A tyrosine in a loop of the target, a YheU family protein from Gammaproteobacteria, is the landmark of this site, offering a nanobody both a ring to pack against and a hydroxyl for hydrogen bonds. All structures and outcomes here are computed, and none has been tested by experiment.

Target sequence: MDDSAPLHPVRVPPEALSSEALEQLIEEFVTREGTDYGGMDFPLASKTADVLNQLRSGDAIIVYDPSEQSVNIVTRRVADQILPD

Starting nanobody: QVQLQESGGGLVQAGGSLRLSCAASGTTVSRSINGWYRQAPGKERELVAGIFSNGIIDYADSVKGRFTISRDNAKNTVYLQMNSLKPEDTAVYYCAVLRRGGRSSSSLKVYWGQGTQVTVSS

The two are predicted to dock like this:
């Protein structure tokens, strides 16, 4: 029996991920957003640079969810809806 | 009060092995994100290995297959086993614990050890 209450998701700084893990998450995020864009024809490297800039500015957030056992990049708007503060 | 005590650094010849330990107090390592970072002179601190509270493990490509992060929850200690050491692994190695400041907080505080020197001679 798990005696601990589940913890809420948290923001993770990019420095807590290896460069390779960060690149993987960025690629997954770009793929998700590209599907939403209806086949927008941008090179992956250009989209990657845009996401890195969004992580620096805070327009994109890395979120770790201990209960779902997941790490994902989301937009700030989504982060504001799921993070308690 | 979170305190991190690193040990196990030293001088070793290329091809050798070292095991770093990070004993934590004031926090429970299994409930936080734990990491080993390194900083060589003139370079930025970089993540070497990380372990999330749920057990997801992340390695820098430069150490995959050679280094293993682990933790012993009973001893509240995080380890870095370093095998097949190379001169480019020479750096100060830092233990880090990333934990939320309160139960409802969605931000992490980062706590650092003092660092332990690892020197790999050719």
């Amino acid at each position: 029996m798990d005696d601990s209450a589940p913890l809420h998701p948290v923001r993770v700084p990019p420095e807590a991920l290896s460069s390779e893990a960060l690149e993987q998450l960025i690629e997954e995020f770009v793929t998700r957003e590209g599907t939403d864009y209806g086949g927008m024809d941008f090179p992956l490297a250009s989209k990657t640079a845009d996401v890195l800039n969004q992580l620096r500015s805070g327009d994109a957030i890395i979120v770790y969810d201990p209960s779902e056992q997941s790490v994902n990049i989301v937009t700030r708007r989504v982060a504001d809806q799921i993070l308690p503060d | 009060q979170v305190q991190l005590q690193e040990s196990g650094g030293g001088l070793v010849q290329a091809g050798g092995s070292l095991r770093l330990s990070c004993a934590a107090s004031g926090t429970t390592v299994s409930r936080s994100i734990n990491g080993w970072y390194r900083q060589a002179p003139g370079k930025e601190r970089e993540l070497v290995a990380g372990i999330f509270s749920n057990g997801i493990i992340d390695y820098a490509d430069s150490v995959k297959g050679r280094f293993t992060i682990s933790r012993d929850n009973a001893k509240n200690t995080v380890y870095l086993q370093m095998n097949s050491l190379k001169p480019e692994d020479t750096a100060v190695y830092y233990c880090a614990v990333l934990r939320r400041g309160g139960r409802s907080s969605s931000s992490l505080k980062v706590y650092w050890g003092q660092g332990t020197q690892v020197t790999v001679s050719s």

Numbering is sequential along each chain and follows no antibody scheme. The tyrosine, Y64, meets the binder's I33 in CDR1 and F52, S53 and N54 in CDR2. CDR3 follows the target's N-terminal loop and reaches its C-terminal tail. Each candidate is made from the best design so far, and its mutations are kept only where stated.

## Candidate 1: R31K, L98Y, S106N

Compared with the starting design, R31K, L98Y and S106N are predicted to reduce affinity sharply. The binder's S106 originally hydrogen-bonds to target R11 and D85, bridging the two ends of that chain, while L98 rests on P13 and R31 grazes L7. The variant has no reliable placement, and no single mutation can be blamed.

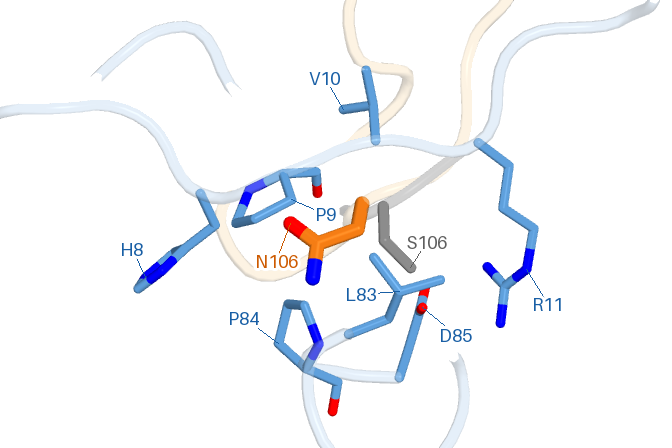
S106N is overlaid on the earlier pose, with the old side chain gray, the new one orange and target residues, including R11 and D85, blue. These views use one predicted model apiece and draw its polar contacts as dashes; the text goes by what most predictions agree on, which may be fewer bonds.

## Candidate 2: F52Y, S105G, S106A

Carrying F52Y, S105G and S106A, the binder forms a much weaker predicted interaction. Alanine removes the hydroxyl that bonds to target R11 and D85, glycine may loosen CDR3, and tyrosine adds a polar group near target L17, Y64 and V71. With no dependable pose, these remain possible causes only.

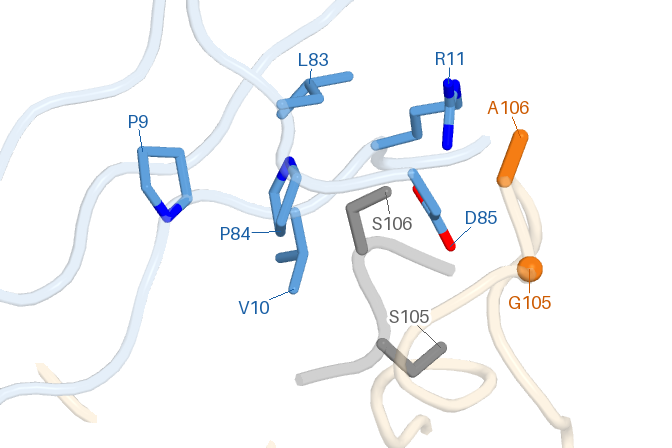
S106A and S105G are overlaid on the earlier pose near target V10, R11 and D85.

## Candidate 3: L98W

Under L98W, the interface is expected to become much stronger. Leucine at this CDR3 position contacts only target P13, whereas tryptophan also reaches E15 and A16 in the adjoining helix. The broad indole probably buries surface that leucine leaves open. L98W is carried forward.

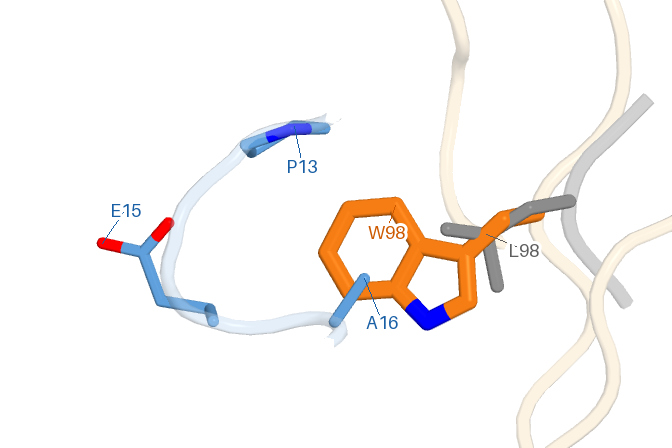
L98W is shown with target P13, E15 and A16.

## Candidate 4: S53V, S105L, S107W

The S53V, S105L and S107W variant is predicted to bind far worse than the best design so far. Valine cannot reproduce the side-chain hydrogen bond from S53 to target Y64, and the other mutations add bulk where serines only skim the target. The new contacts are uncertain.

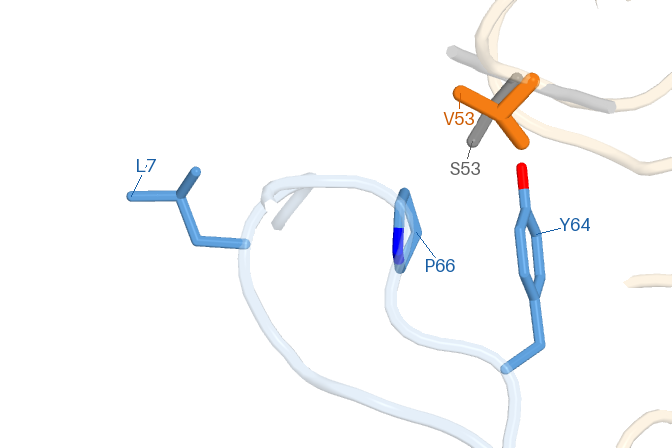
S53V is shown with target L7, Y64 and P66.

## Candidate 5: F52Y, N54G, R100P

With F52Y, N54G and R100P, modelled binding deteriorates severely. Glycine removes the N54 side chain from target Y64 and Q69, close to the altered ring at binder position 52. Proline replaces an arginine that bonds to target H8. Disturbing CDR2 and CDR3 together may explain why no clear pose emerges.

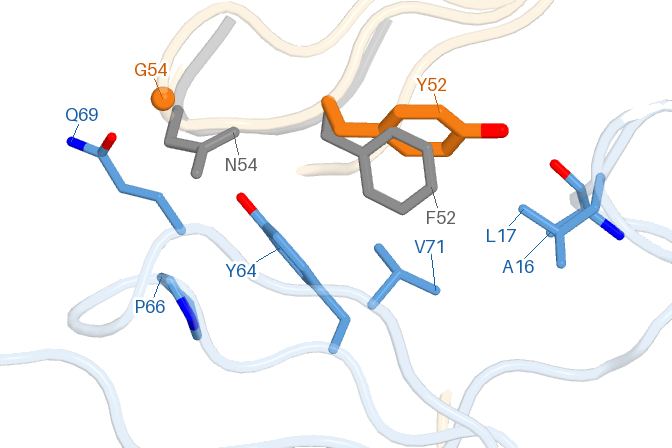
F52Y and N54G are overlaid on the earlier pose near target L17, Y64, Q69 and V71.

## Candidate 6: S106W

S106W alone, compared with the best design so far, is predicted to reduce affinity greatly. The serine pairs its backbone with target R11, nestles against L83 and P84 and bonds to D85. Tryptophan yields no trustworthy pose, suggesting that it is too large for this junction or cannot replace the hydroxyl.

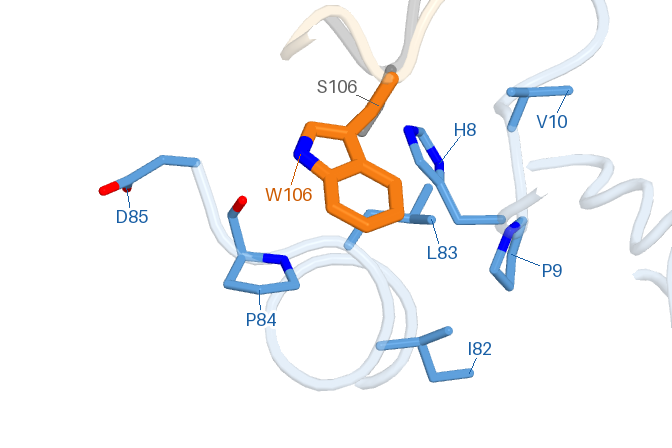
S106W is shown with target V10, L83, P84 and D85.

## Candidate 7: F52T, N54S, S106D

Carrying F52T, N54S and S106D, the binder is expected to interact far more weakly. Both CDR2 side chains shrink beside target Y64, and aspartate brings a negative charge toward target D85. Lost packing and repulsion are plausible, though the variant cannot be placed reliably.

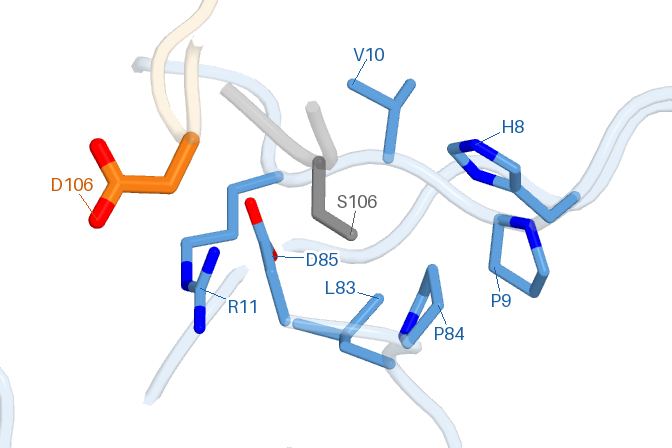
S106D is overlaid on the earlier pose near target R11, P84 and D85.

## Candidate 8: S53Q, I56F, S106N

Under S53Q, I56F and S106N, the modelled interface becomes weaker. The binder's Q53 touches target Y64 without the serine's hydrogen bonds, and I33 and N54 stop packing against that ring. N106 keeps the backbone pairing with target R11 but loses the bonds to D85. New contacts, from F56 to target V71 and from N54 to target P66 and Q69, apparently do not compensate.

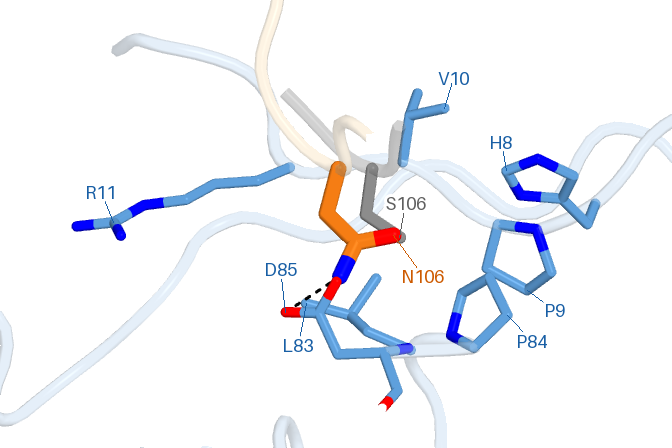
S106N is shown with target R11, L83, P84 and D85.

## Candidate 9: R31M, D58T, L108W

For the R31M, D58T and L108W variant, predicted binding is far worse. The binder's D58 normally hydrogen-bonds to the backbone and side chain of target S18, and L108 lies against V10, V12 and P13. Threonine may break those bonds and tryptophan may crowd the loop, but no firm pose confirms either.

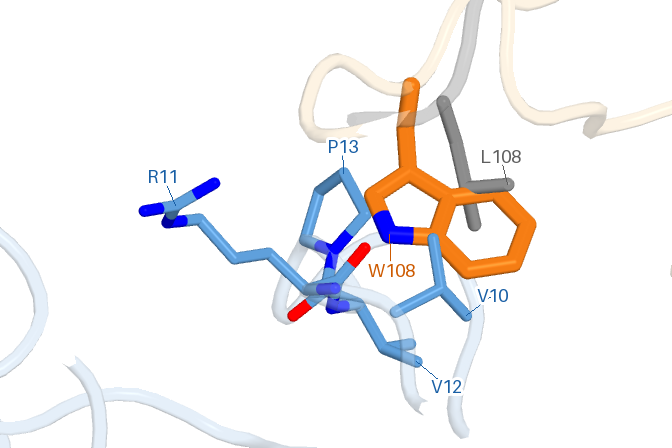
L108W is overlaid on the earlier pose near target V10, R11, V12 and P13.

## Candidate 10: F52Y, S53G, S106R

With F52Y, S53G and S106R, computed binding falls steeply. Next to the altered CDR2 ring, glycine removes a hydroxyl that bonds to target Y64, while arginine puts a long side chain where serine fits against the target's tail. Where the variant would sit is unresolved.

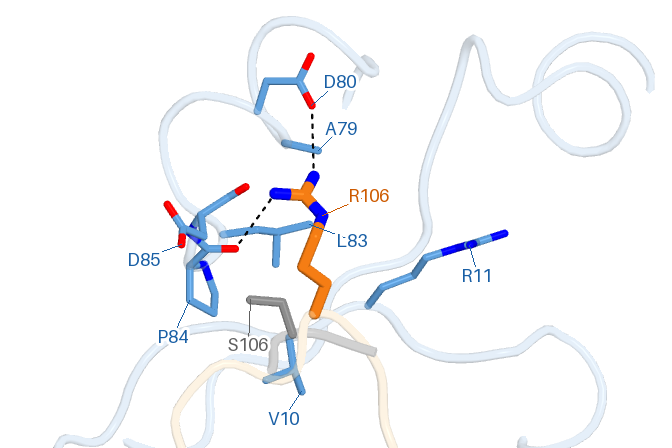
S106R is shown with target R11, D80, L83 and D85.

## Candidate 11: R31K, R100N, L108I

R31K, R100N and L108I are predicted to lower affinity far below that of the best design so far. Asparagine may be too short to reach target H8 and V10 as R100 does, and isoleucine changes the shape presented to target V10, V12 and P13. No convincing pose is available to check this.

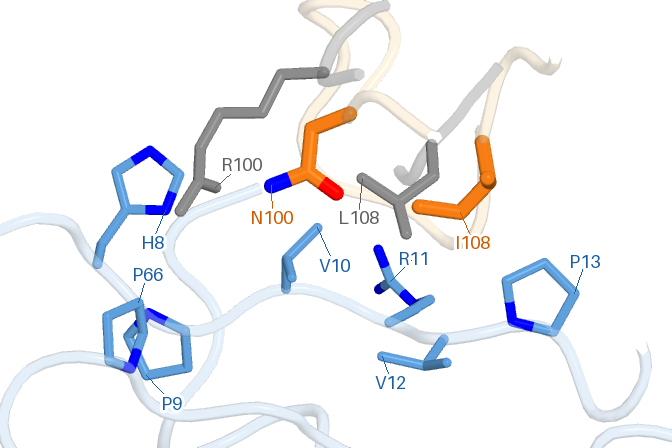
L108I and R100N are overlaid on the earlier pose near target H8, V10, V12 and P13.

## Candidate 12: G101L, S104Y, V110P

Carrying G101L, S104Y and V110P, the binder forms a stronger predicted interaction. The contacts do not explain it: positions 101 and 110 make no lasting contact before or after, Y104 only brushes target H8, P84 and D85, and L108 loses target V12. A stiffer CDR3 is one possibility. All three mutations are carried forward.

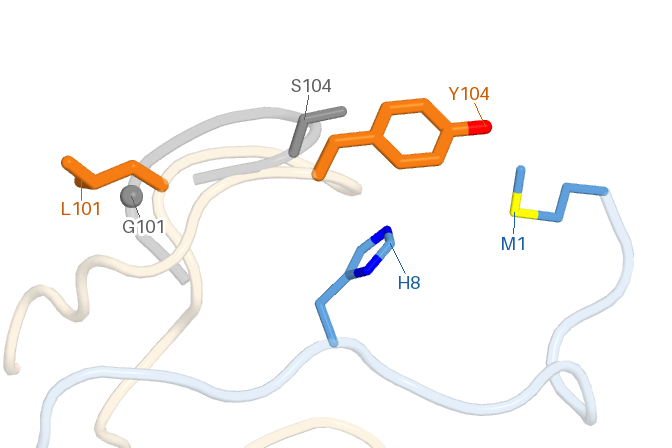
S104Y and G101L are shown with target M1 and H8.

## Candidate 13: R100G

Under R100G, the interface is expected to become much weaker. Arginine lies along target L7 and V10 and bonds to the H8 backbone, and glycine keeps none of this. The binder's R31 also loses its hold on target D3 and L7, suggesting that a large side chain at position 100 helps arrange the target's N-terminal loop.

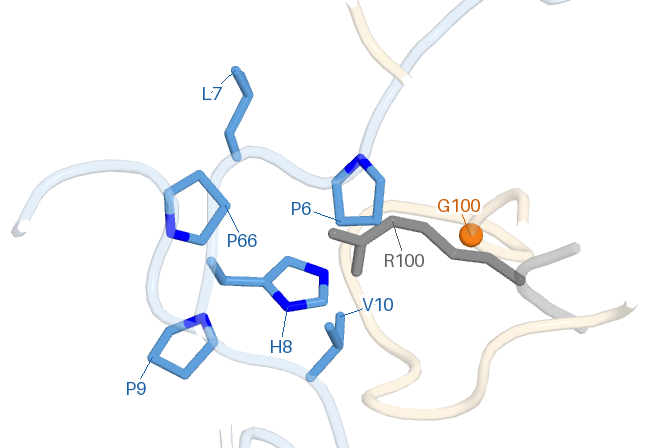
R100G is shown with target L7, H8 and V10.

## Candidate 14: F52Y, R100W, S107F

The F52Y, R100W and S107F variant is predicted to bind better. W100 retains the arginine's contacts and extends its packing to target M1, H8, Y64 and P66. F107 lies against target R11, which serine scarcely reached, while Y52 keeps target Y64 and V71 but gives up L17. Elsewhere, binder N54, I56 and G102 gain contacts with target E68, S70 and H8, respectively.

The added aromatic surface probably helps, although the credit cannot be divided. All three mutations are carried forward, so F52Y is tolerated here despite its presence in earlier losses.

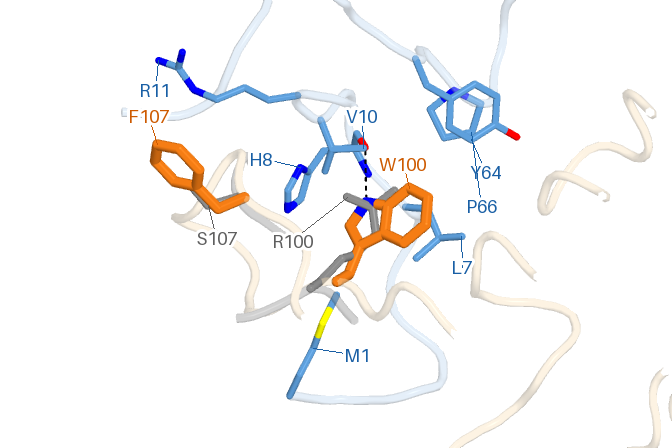
R100W and S107F are shown with target M1, L7, H8, V10, R11, Y64 and P66.

## Candidate 15: G55T, W100G, Y104G

With G55T, W100G and Y104G, modelled binding deteriorates sharply, leaving no settled pose. Binder positions 55 and 104 had little or no contact, whereas W100 spanned the target's N-terminal loop and Y64. Losing the indole is the likeliest cause, in keeping with R100G.

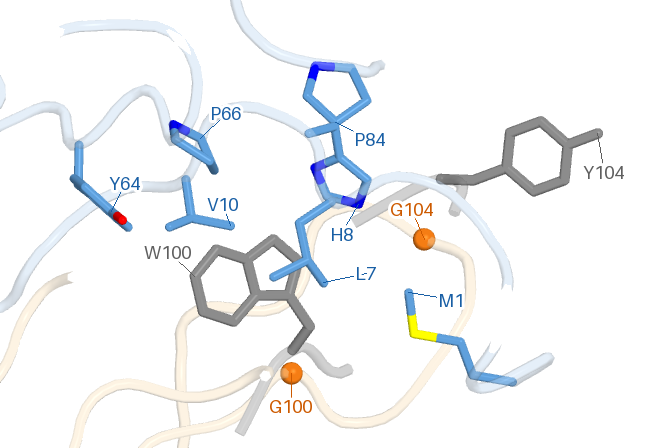
W100G and Y104G are overlaid on the earlier pose near target L7, H8, Y64 and P84.

## Candidate 16: R31L, S105A, F107D

Compared with the best design so far, R31L, S105A and F107D are predicted to reduce affinity greatly. Leucine cannot make the bonds from R31 to the backbone of target D3 and A5, and aspartate removes the ring lying on target R11. S105 bonds to target H8 through its backbone, which alanine could preserve, but the variant's placement is unknown.

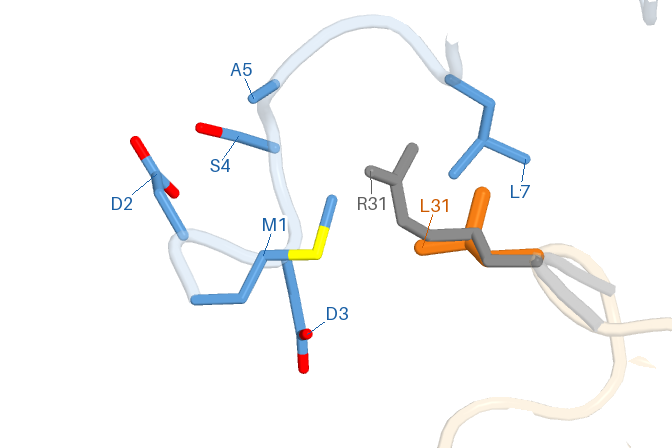
R31L is overlaid on the earlier pose near target D3, A5 and L7.

## Candidate 17: R31S, D58P, Y104F

Carrying R31S, D58P and Y104F, the binder has a far weaker computed interaction and no credible pose. Serine probably falls short of target D3 and A5, and proline lacks the carboxylate that engages target S18. Y104F alters a side chain that only skirts the target's tail.

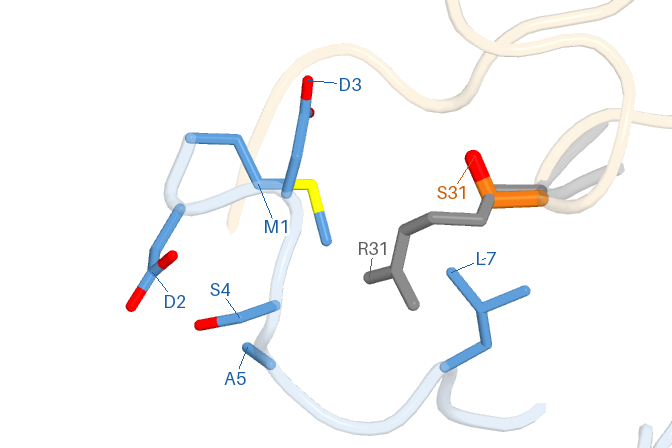
R31S is overlaid on the earlier pose near target D3, A5 and L7.

## Candidate 18: I56S, W98L, F107S

Under I56S, W98L and F107S, the interface is predicted to become much weaker. Each mutation trims a packing side chain: I56 from target Q69 and S70, W98 from P13, E15 and A16, and F107 from R11. The pose is uncertain, but undoing L98W probably contributes.

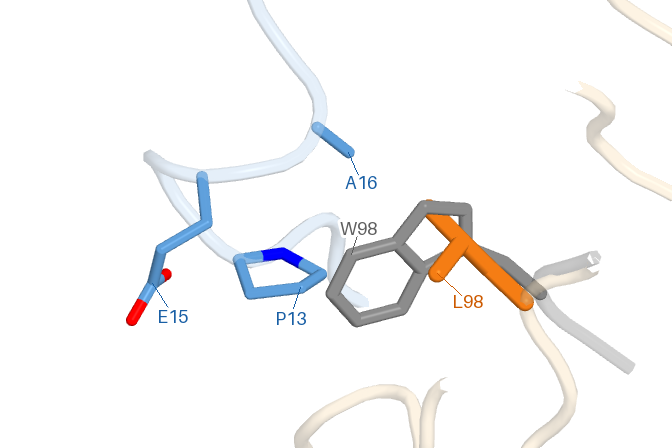
W98L is overlaid on the earlier pose near target P13, E15 and A16.

## The resulting design

Candidate 14 is the best overall and is predicted to bind far better than the start, with a confidently modelled interface. It carries F52Y, L98W, R100W, G101L, S104Y, S107F and V110P.

Final nanobody: QVQLQESGGGLVQAGGSLRLSCAASGTTVSRSINGWYRQAPGKERELVAGIYSNGIIDYADSVKGRFTISRDNAKNTVYLQMNSLKPEDTAVYYCAVWRWLGRYSSFLKPYWGQGTQVTVSS

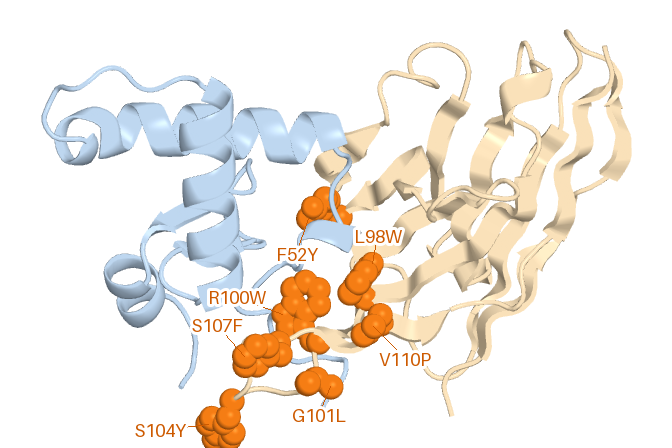
The final complex has the target in pale blue, the binder in pale orange and the side chains that differ from the start as orange spheres.

## What this target wants

The predictions favor broad aromatic side chains in CDR3. Tryptophan at binder position 98, over target P13, E15 and A16, is the only gain isolated by a single mutation. W100, between the target's N-terminal loop and Y64, and F107, on target R11, are supported as part of a group. Position 106 favors a small serine between target R11 and the tail: every candidate replacing it loses ground, though only tryptophan is tried alone.

Around target Y64, the favored arrangement is an aromatic ring at binder position 52 with short hydrogen-bonding side chains, S53 and N54. The binder's R31 holds the target's N-terminal backbone, D58 bonds to target S18, and L108 covers target V10. These preferences are less certain because they rest on combined mutations.

The predictions argue most directly against glycine at binder position 100 and tryptophan at 106, and more tentatively against removing the hydrogen bonds to target Y64, S18, D3 and A5.